# Shaping a minibinder against an anaerobic ribonucleotide reductase

A histidine sits among leucine and glutamate side chains on the helical surface considered here. The surface belongs to the large subunit of a class III (anaerobic) ribonucleotide reductase from Lactobacillales, and the sequence shown may be just one domain of it. All structures and effects on binding below come from prediction, not from experiment.

Target sequence: MIALEEKITILPTLFVEKRDGRRVVFDVDKIDKALHKAADKVMDVTPLVEKRLNALTERIVTEIHSRFPQGVKIYEIQNIVEHELLEAKEYALAEEYITYRTQRDFERSKSDRYQL

Starting binder sequence: DTEAFLREAEEIAREGDYLRLRLAVLAFLRSIRKGNERIREAIYAAFDRSRGRPDDPRFLARLLTEALESA

Predicted complex (target, then binder):
């Protein structure tokens, strides 16, 4: 929705601390893309569904800025996404997002054993 | 079968494998039929609460046990 993009654009800049210690500018589009990726796997993304995803993105972004105005870590973002999906009772989306996150974390833990 | 799932969850938790426990929970959720909405909601509530101690599989296992035994 037009209002979502305008509200998010006026928020102050927020930095994300990556796992390797780098700090990057928080990108709302990554939240939107993550929700759409999960939605594509579990439902038909109609205009009504799109409106729901945009509302979820707005809630998530607002919560991140409220709780972590001085900077946020990746796992903190992911925890907020999981919570907001479950709070909204978006169980199909939550299950897909949690599965994706958990498998990526599991694969990363196996990669860390190779000491690169 | 909730009893079998909880025994598996406790065993994984004793091994200290939080990620494997999360995968086991997701597999159980996929195995539940539509008519078990009460059980599904209990599991999701336990998942949400577990984020307070995200690297503690025993905490998640305890939450799962409490939730499913009251459901």
């Amino acid at each position: 929705m037009i209002a979502l993009e305008e509200k998010i654009t006026i928020l102050p800049t927020l930095f994300v601390e990556k796992r390797d210690g780098r700090r990057v500018v928080f990108d709302v589009d990554k939240i939107d893309k993550a929700l759409h990726k999960a939605a594509d796997k579990v439902m038909d993304v109609t205009p009504l569904v799109e409106k729901r995803l945009n509302a979820l993105t707005e809630r998530i972004v607002t919560e991140i800025h409220s709780r972590f105005p001085q900077g946020v870590k990746i796992y903190e973002i992911q925890n907020i996404v999981e919570h907001e999906l479950l709070e909204a009772k978006e169980y199909a989306l939550a299950e897909e997002y949690i599965t994706y996150r958990t498998q990526r974390d599991f694969e990363r833990s196996k990669s860390d054993r190779y000491q690169l | 079968d909730t009893e079998a799932f909880l025994r598996e969850a406790e065993e994984i938790a004793r091994e200290g494998d939080y990620l494997r426990l999360r995968l086991a929970v997701l597999a159980f959720l996929r195995s539940i039929r539509k008519g078990n909405e009460r059980i599904r909601e209990a599991i999701y509530a336990a998942f949400d609460r577990s984020r307070g101690r995200p690297d503690d599989p025993r905490f998640l296992a305890r939450l799962l046990t409490e939730a499913l035994e009251s459901a």

The 71-residue binder meets the target with two helices. On helix 2, L19, L23 and L26 cover the target from I98 to F106, while R22 pairs with the target's E82. On helix 3, Y44, D48 and R51 face the target's H83, L86 and Y91.

Every swap is made in the binder, and each step is compared with the reference, the best design so far. Residues numbered above 71 always belong to the target.

## Step 1: D48L

With D48L on helix 3, the modelled interaction gets much stronger. The aspartate hydrogen-bonds to the target's H83 and touches L86, but holds its negative charge near E87. Leucine packs against all three. Removing the repulsion and adding nonpolar surface probably outweighs the lost hydrogen bond. This design becomes the reference.

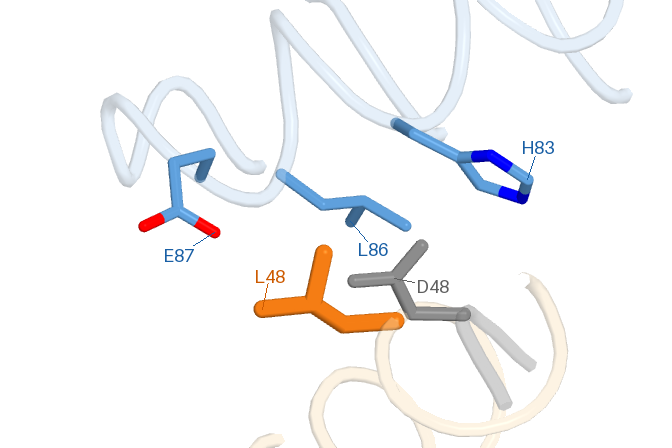
D48L beside the target's H83, L86 and E87, with the old side chain gray, the new one orange and target residues blue. Dashes in these pictures mark polar contacts in a single prediction; only those that persist from model to model count as bonds in the text.

## Step 2: R22Y, R51L and P54N

Together, R22Y, R51L and P54N greatly weaken the modelled interaction. In the reference, R22 and R51 form salt bridges with the target's E82 and E87, while the loop residue P54 only grazes N79. Losing both bridges is a plausible cause, but the variant has no reliable placement to inspect.

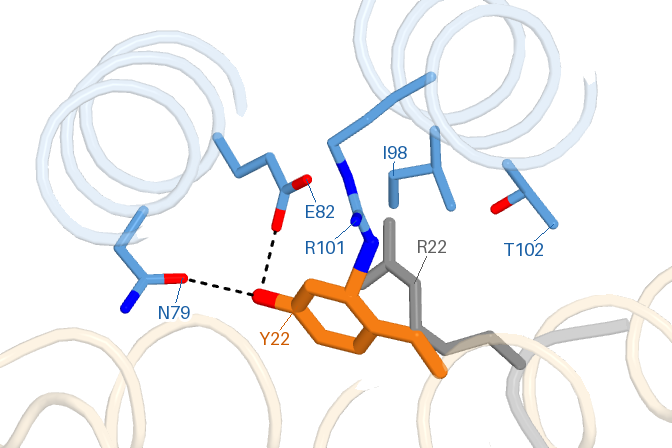
R22Y with the target's E82, R101 and T102.

## Step 3: D17N, L23Y and R51A

The modelled interaction is far weaker after D17N, L23Y and R51A. Neutralizing the loop residue D17 ends its salt bridge with the target's R113. Tyrosine at 23 keeps T102 but loses F106, and alanine at 51 gives up E87 and scarcely reaches H83. Any of these losses could contribute.

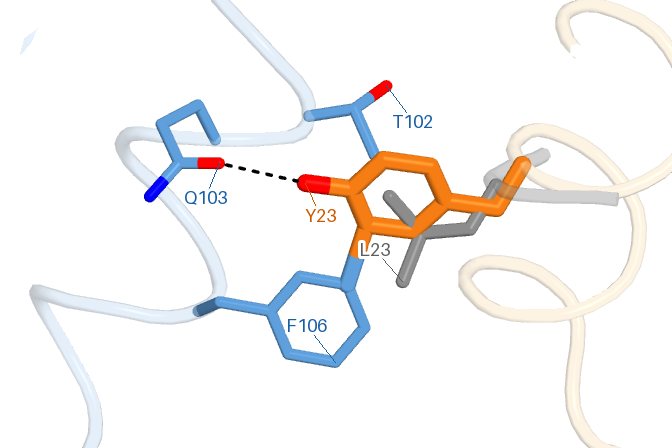
L23Y near the target's T102, Q103 and F106.

## Step 4: Y44H

Y44H alone makes the modelled interaction much weaker. Histidine keeps the tyrosine's packing on the target's Y91 and E95 and its hydrogen bond to E95, but the smaller ring misses L86. That gap may matter in this design, even though the binder's R51 gains polar contacts with N79 and E82.

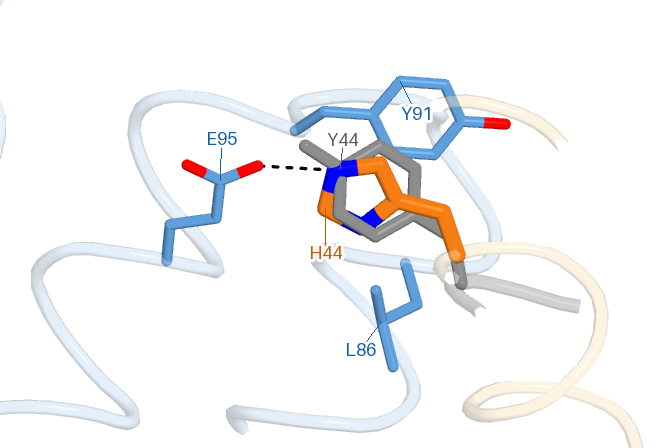
Y44H among the target's L86, Y91 and E95.

## Step 5: L19W, L23Y and Y44K

Combining L19W, L23Y and Y44K leaves a far weaker modelled interaction. Two leucines that rest on the target's F106 become bulky aromatics, and the ring lying against Y91 becomes a flexible, charged chain. Crowding and lost packing are both possible, though the docking is too uncertain to tell.

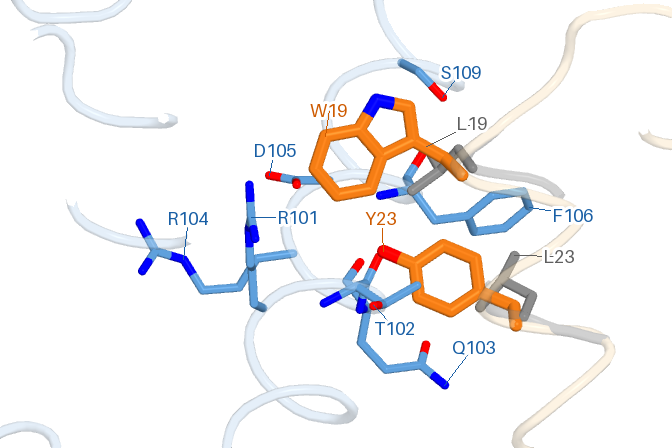
L23Y and L19W, laid onto the earlier pose, near the target's T102, D105 and F106.

## Step 6: R22K

R22K, on helix 2, weakens the modelled interaction sharply. Lysine preserves the salt bridge to the target's E82 and is no longer close to the positive R101, but it lacks arginine's hydrogen bond to T102. The binder's L29 also leaves E95. Keeping the charge appears insufficient in this setting.

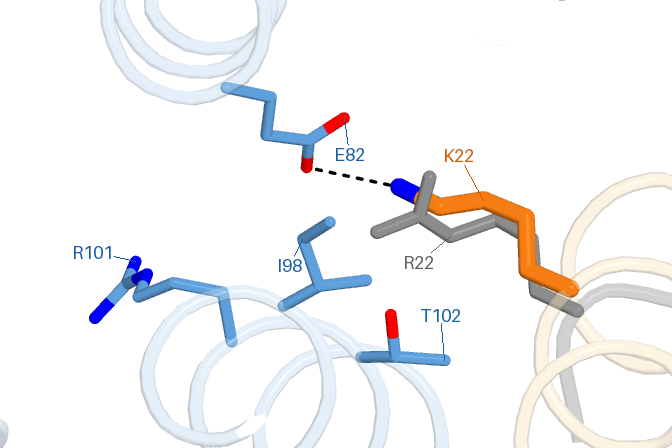
R22K with the target's E82, R101 and T102.

## Step 7: D17N, L48M and D55T

After D17N, L48M and D55T, the modelled interaction gets much weaker. The swaps remove the charge paired with the target's R113, put a more flexible chain at the H83 and L86 patch, and alter a loop residue that brushes Y75 and N79. No dependable complex emerges, so the cause stays open.

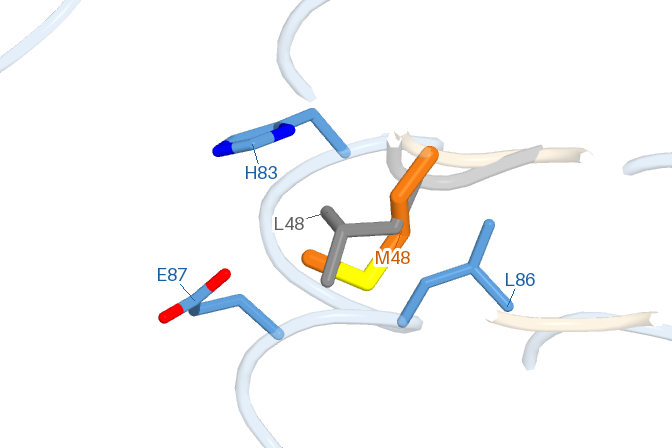
L48M beside the target's H83, L86 and E87.

## Step 8: R22K, Y44H and R51Y

R22K, Y44H and R51Y together strengthen the modelled interaction. K22 keeps the bridge to the target's E82, and H44 packs on Y91 and hydrogen-bonds to E95. At 51, arginine's H83 contact and E87 salt bridge give way to a tyrosine that lies across N79, E82, H83 and L86 and hydrogen-bonds to E82.

Since the first two swaps each hurt alone, the tyrosine is the likely source of the gain, perhaps partly by covering the L86 that H44 misses. All three carry forward into the new reference.

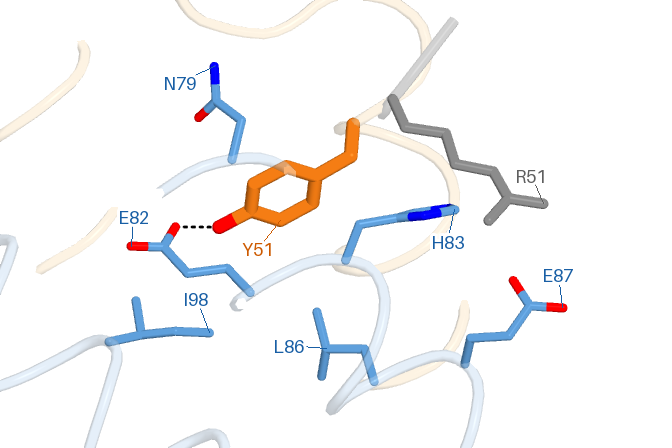
R51Y against the target's N79, E82, H83 and L86.

## Step 9: K22R, F28E and T65R

The modelled interaction gets weaker with K22R, F28E and T65R. Arginine keeps the bridge to the target's E82 and recovers the hydrogen bond to T102, while positions 28 and 65 have no lasting target contact before or after. These contacts do not explain the decline; an effect on the binder's own fold is possible.

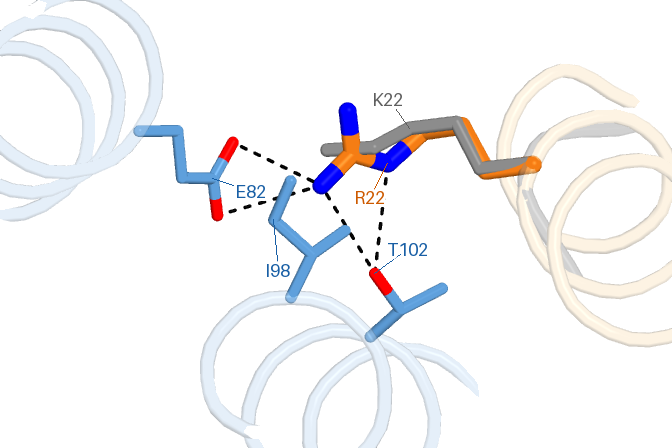
K22R near the target's E82, I98 and T102.

## Step 10: Y51F

Y51F removes a single hydroxyl, and the modelled interaction becomes far weaker. The ring still covers the same four target residues but cannot hydrogen-bond to E82. The binder's L48 also loses H83, and a new bond from its D55 to N79 does not compensate. The hydroxyl seems to anchor this part of helix 3.

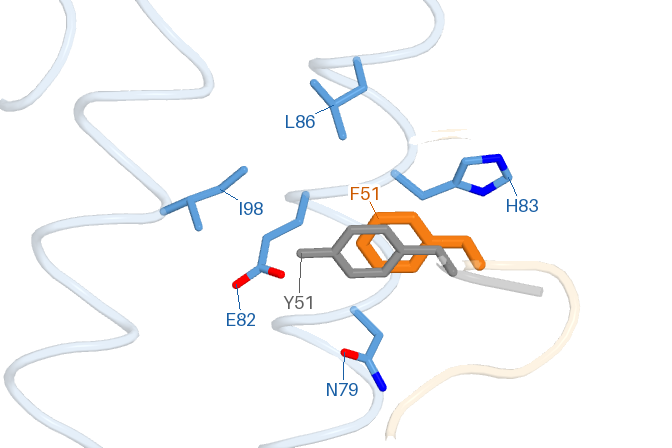
Y51F against the target's N79, E82, H83 and L86.

## Step 11: H44V, L48F and Y51S

A much weaker modelled interaction follows H44V, L48F and Y51S. The binder docks differently: valine leaves the target's Y91 and E95 for L86 and E87, phenylalanine meets the target's R67 and H83, and serine touches only N79. Both hydrogen bonds from these positions to glutamates are gone, which may help explain the move.

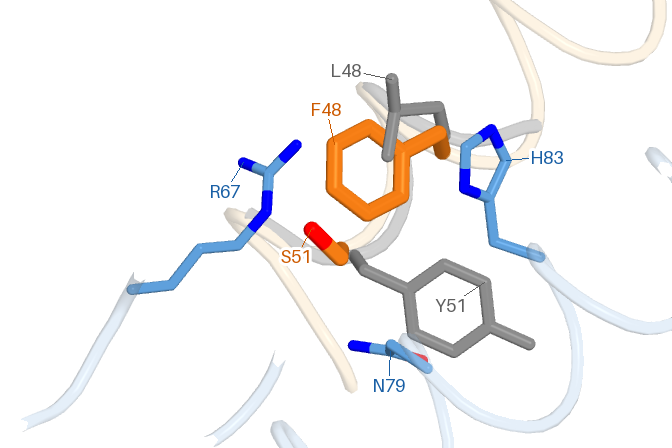
Y51S and L48F near the target's R67, N79 and H83, with the old binder laid onto the new pose.

## Step 12: L19D, H44Y and P54E

L19D, H44Y and P54E weaken the modelled interaction. Aspartate at 19 pairs with the target's R101, but sits near the negative D105 and abandons F106, as does the binder's L23. Tyrosine at 44 repeats histidine's contacts, and glutamate at 54 adds a bridge to the target's R67. The new charge pairs apparently do not repay the lost packing.

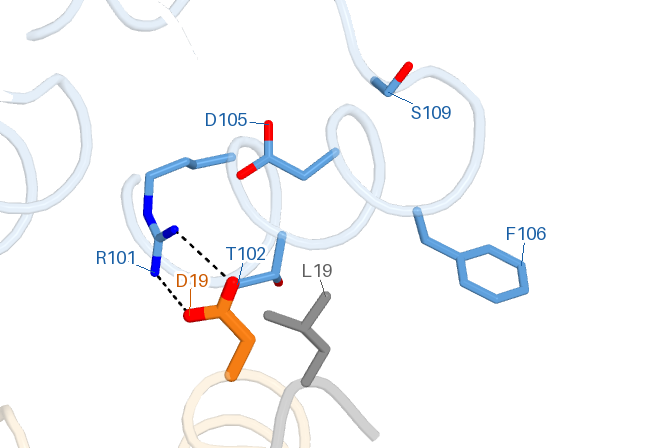
L19D among the target's R101, T102, D105 and F106.

## Step 13: L29M, F47E and L48Y

With L29M, F47E and L48Y, the modelled interaction weakens greatly. The binder adopts another pose, position 29 moving from the target's E95 to L86 and position 48 from the H83 patch to N79. Phenylalanine at 47 had covered L86 and I98, whereas glutamate ends up near the like-charged E82, probably a poor exchange.

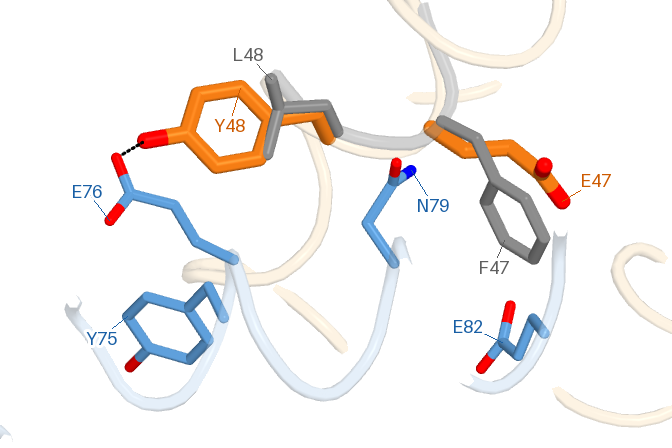
L48Y and F47E near the target's N79 and E82, with the old binder laid onto the new pose.

## Step 14: F47Y

F47Y leaves the modelled interaction essentially unchanged. The ring keeps the target's L86 but loses I98, which the binder's K22 picks up as the pose shifts and L19 slips off D105 and F106. Gains and losses seem to cancel, and the reference keeps phenylalanine.

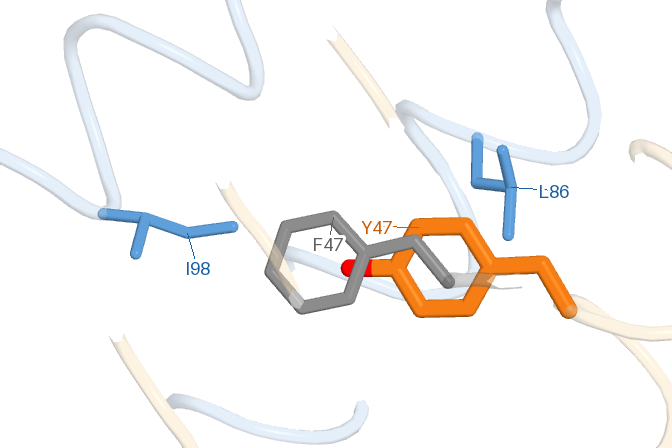
F47Y beside the target's L86 and I98.

## Step 15: Y51R

Reverting with Y51R makes the modelled interaction much weaker. Arginine retains only H83 of tyrosine's four partners, loses the hydrogen bond to E82 and approaches the target's positive R67. The binder shifts, taking its L19 and L23 off F106. This single reversal shows that the predicted gain in step 8 depends on the tyrosine.

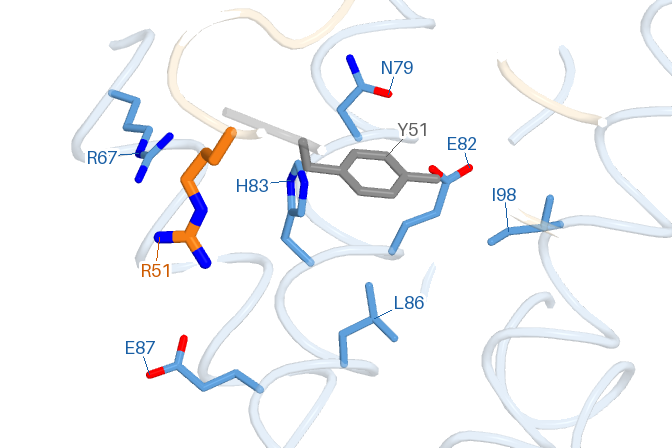
Y51R with the target's R67, E82, H83 and L86.

## Step 16: L29K

The modelled interaction gets far weaker with L29K. Leucine packs against the target's E95, but lysine forms no salt bridge there and lies on L86 instead. The shifted binder also loses its L19 and L23 contacts with F106. An opposite charge nearby evidently does not guarantee a useful pair.

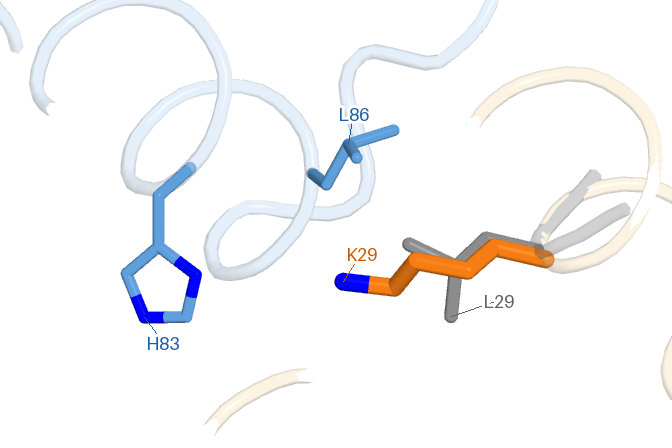
L29K near the target's H83 and L86, with the old binder laid onto the new pose.

## Step 17: L19A, Y51N and P54E

L19A, Y51N and P54E yield a weaker modelled interaction. Alanine loses the target's D105 and F106 and hardly reaches T102. Asparagine touches N79 and H83 and hydrogen-bonds to the N79 backbone, but gives up E82 and L86; glutamate at 54 also bonds to N79. These polar contacts may only partly offset the smaller side chains at 19 and 51.

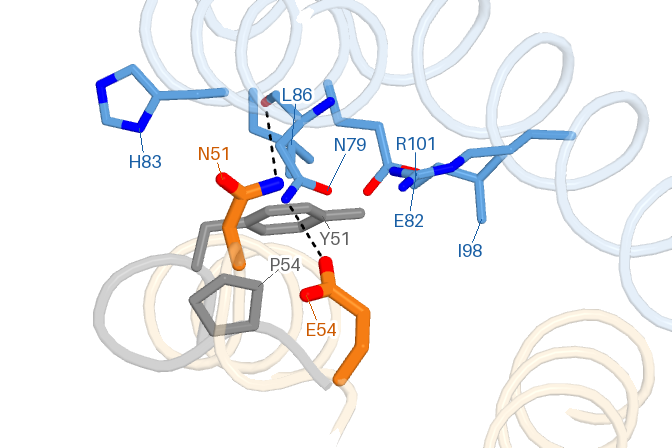
Y51N and P54E near the target's N79, E82 and H83.

## Step 18: L19H, L23F and L48I

After L19H, L23F and L48I, the modelled interaction is about as strong as before. The pose shifts: histidine leaves the target's F106, packs on R101 and T102 and hydrogen-bonds to D105, while phenylalanine moves to E95, I98 and T99. Isoleucine keeps all three of leucine's partners. This looks like a comparable alternative fit, and the reference stands.

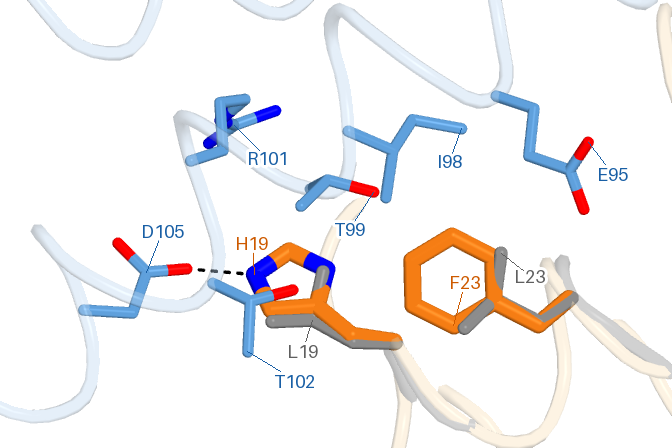
L19H and L23F near the target's I98, T99, T102 and D105, with the old binder laid onto the new pose.

## Step 19: T2I, A24R and S70A

T2I, A24R and S70A make the modelled interaction stronger. They lie on helices 1, 2 and 4, and none holds a steady target contact before or after, so contacts offer no explanation. A better-formed helical bundle is one possibility, but no single swap can be credited. All three are kept.

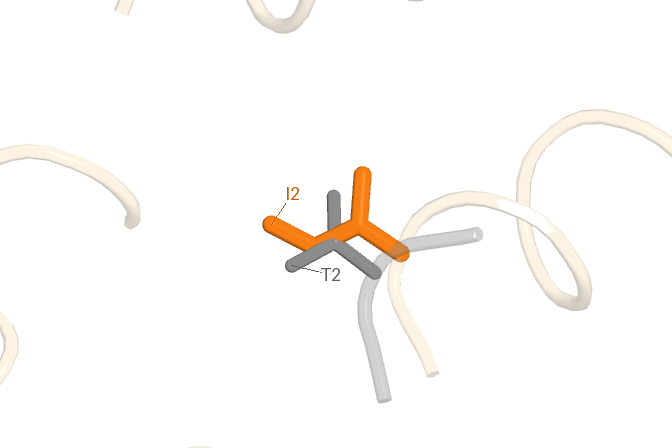
T2I, with no target residue close enough to be drawn.

## The resulting design

The design from step 19 is the best overall, with a confidently predicted interface and a much stronger modelled interaction than the start. It carries T2I, R22K, A24R, Y44H, D48L, R51Y and S70A.

Final binder sequence: DIEAFLREAEEIAREGDYLRLKLRVLAFLRSIRKGNERIREAIHAAFLRSYGRPDDPRFLARLLTEALEAA

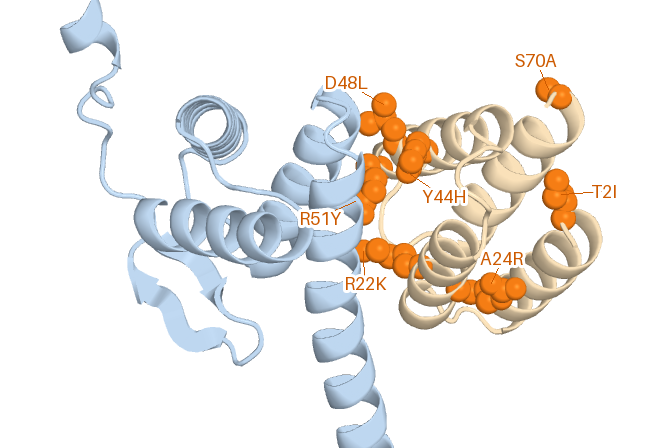
The whole final complex, with the target pale blue, the binder pale orange and side chains that differ from the start as orange spheres.

## What this target wants from a binder

The predictions favor nonpolar packing secured by a few polar contacts. The clearest preferences lie around the target's H83 and L86. Binder position 48 suits a branched aliphatic residue such as leucine, and position 51 suits tyrosine, with its ring on this patch and its hydroxyl bonded to E82. An aromatic ring at 47 covers L86.

Along helix 2, leucines at 19, 23, 26 and 29 cover the target from E95 to F106, although 19 and 23 allow an alternative fit. A positive residue at 22 pairs with E82, and a ring at 44 packs on Y91 and hydrogen-bonds to E95. Lysine and histidine work there alongside Y51, but each is unfavorable when introduced alone without it. The binder's R40 and E41 add salt bridges to E95 and K89.

The predictions argue against aspartate at 48 beside E87, lysine at 29, and giving up either the ring or the hydroxyl at 51. Variants that trade packing at 19 or 47 for negative charge also fare poorly, though only in combination with other swaps.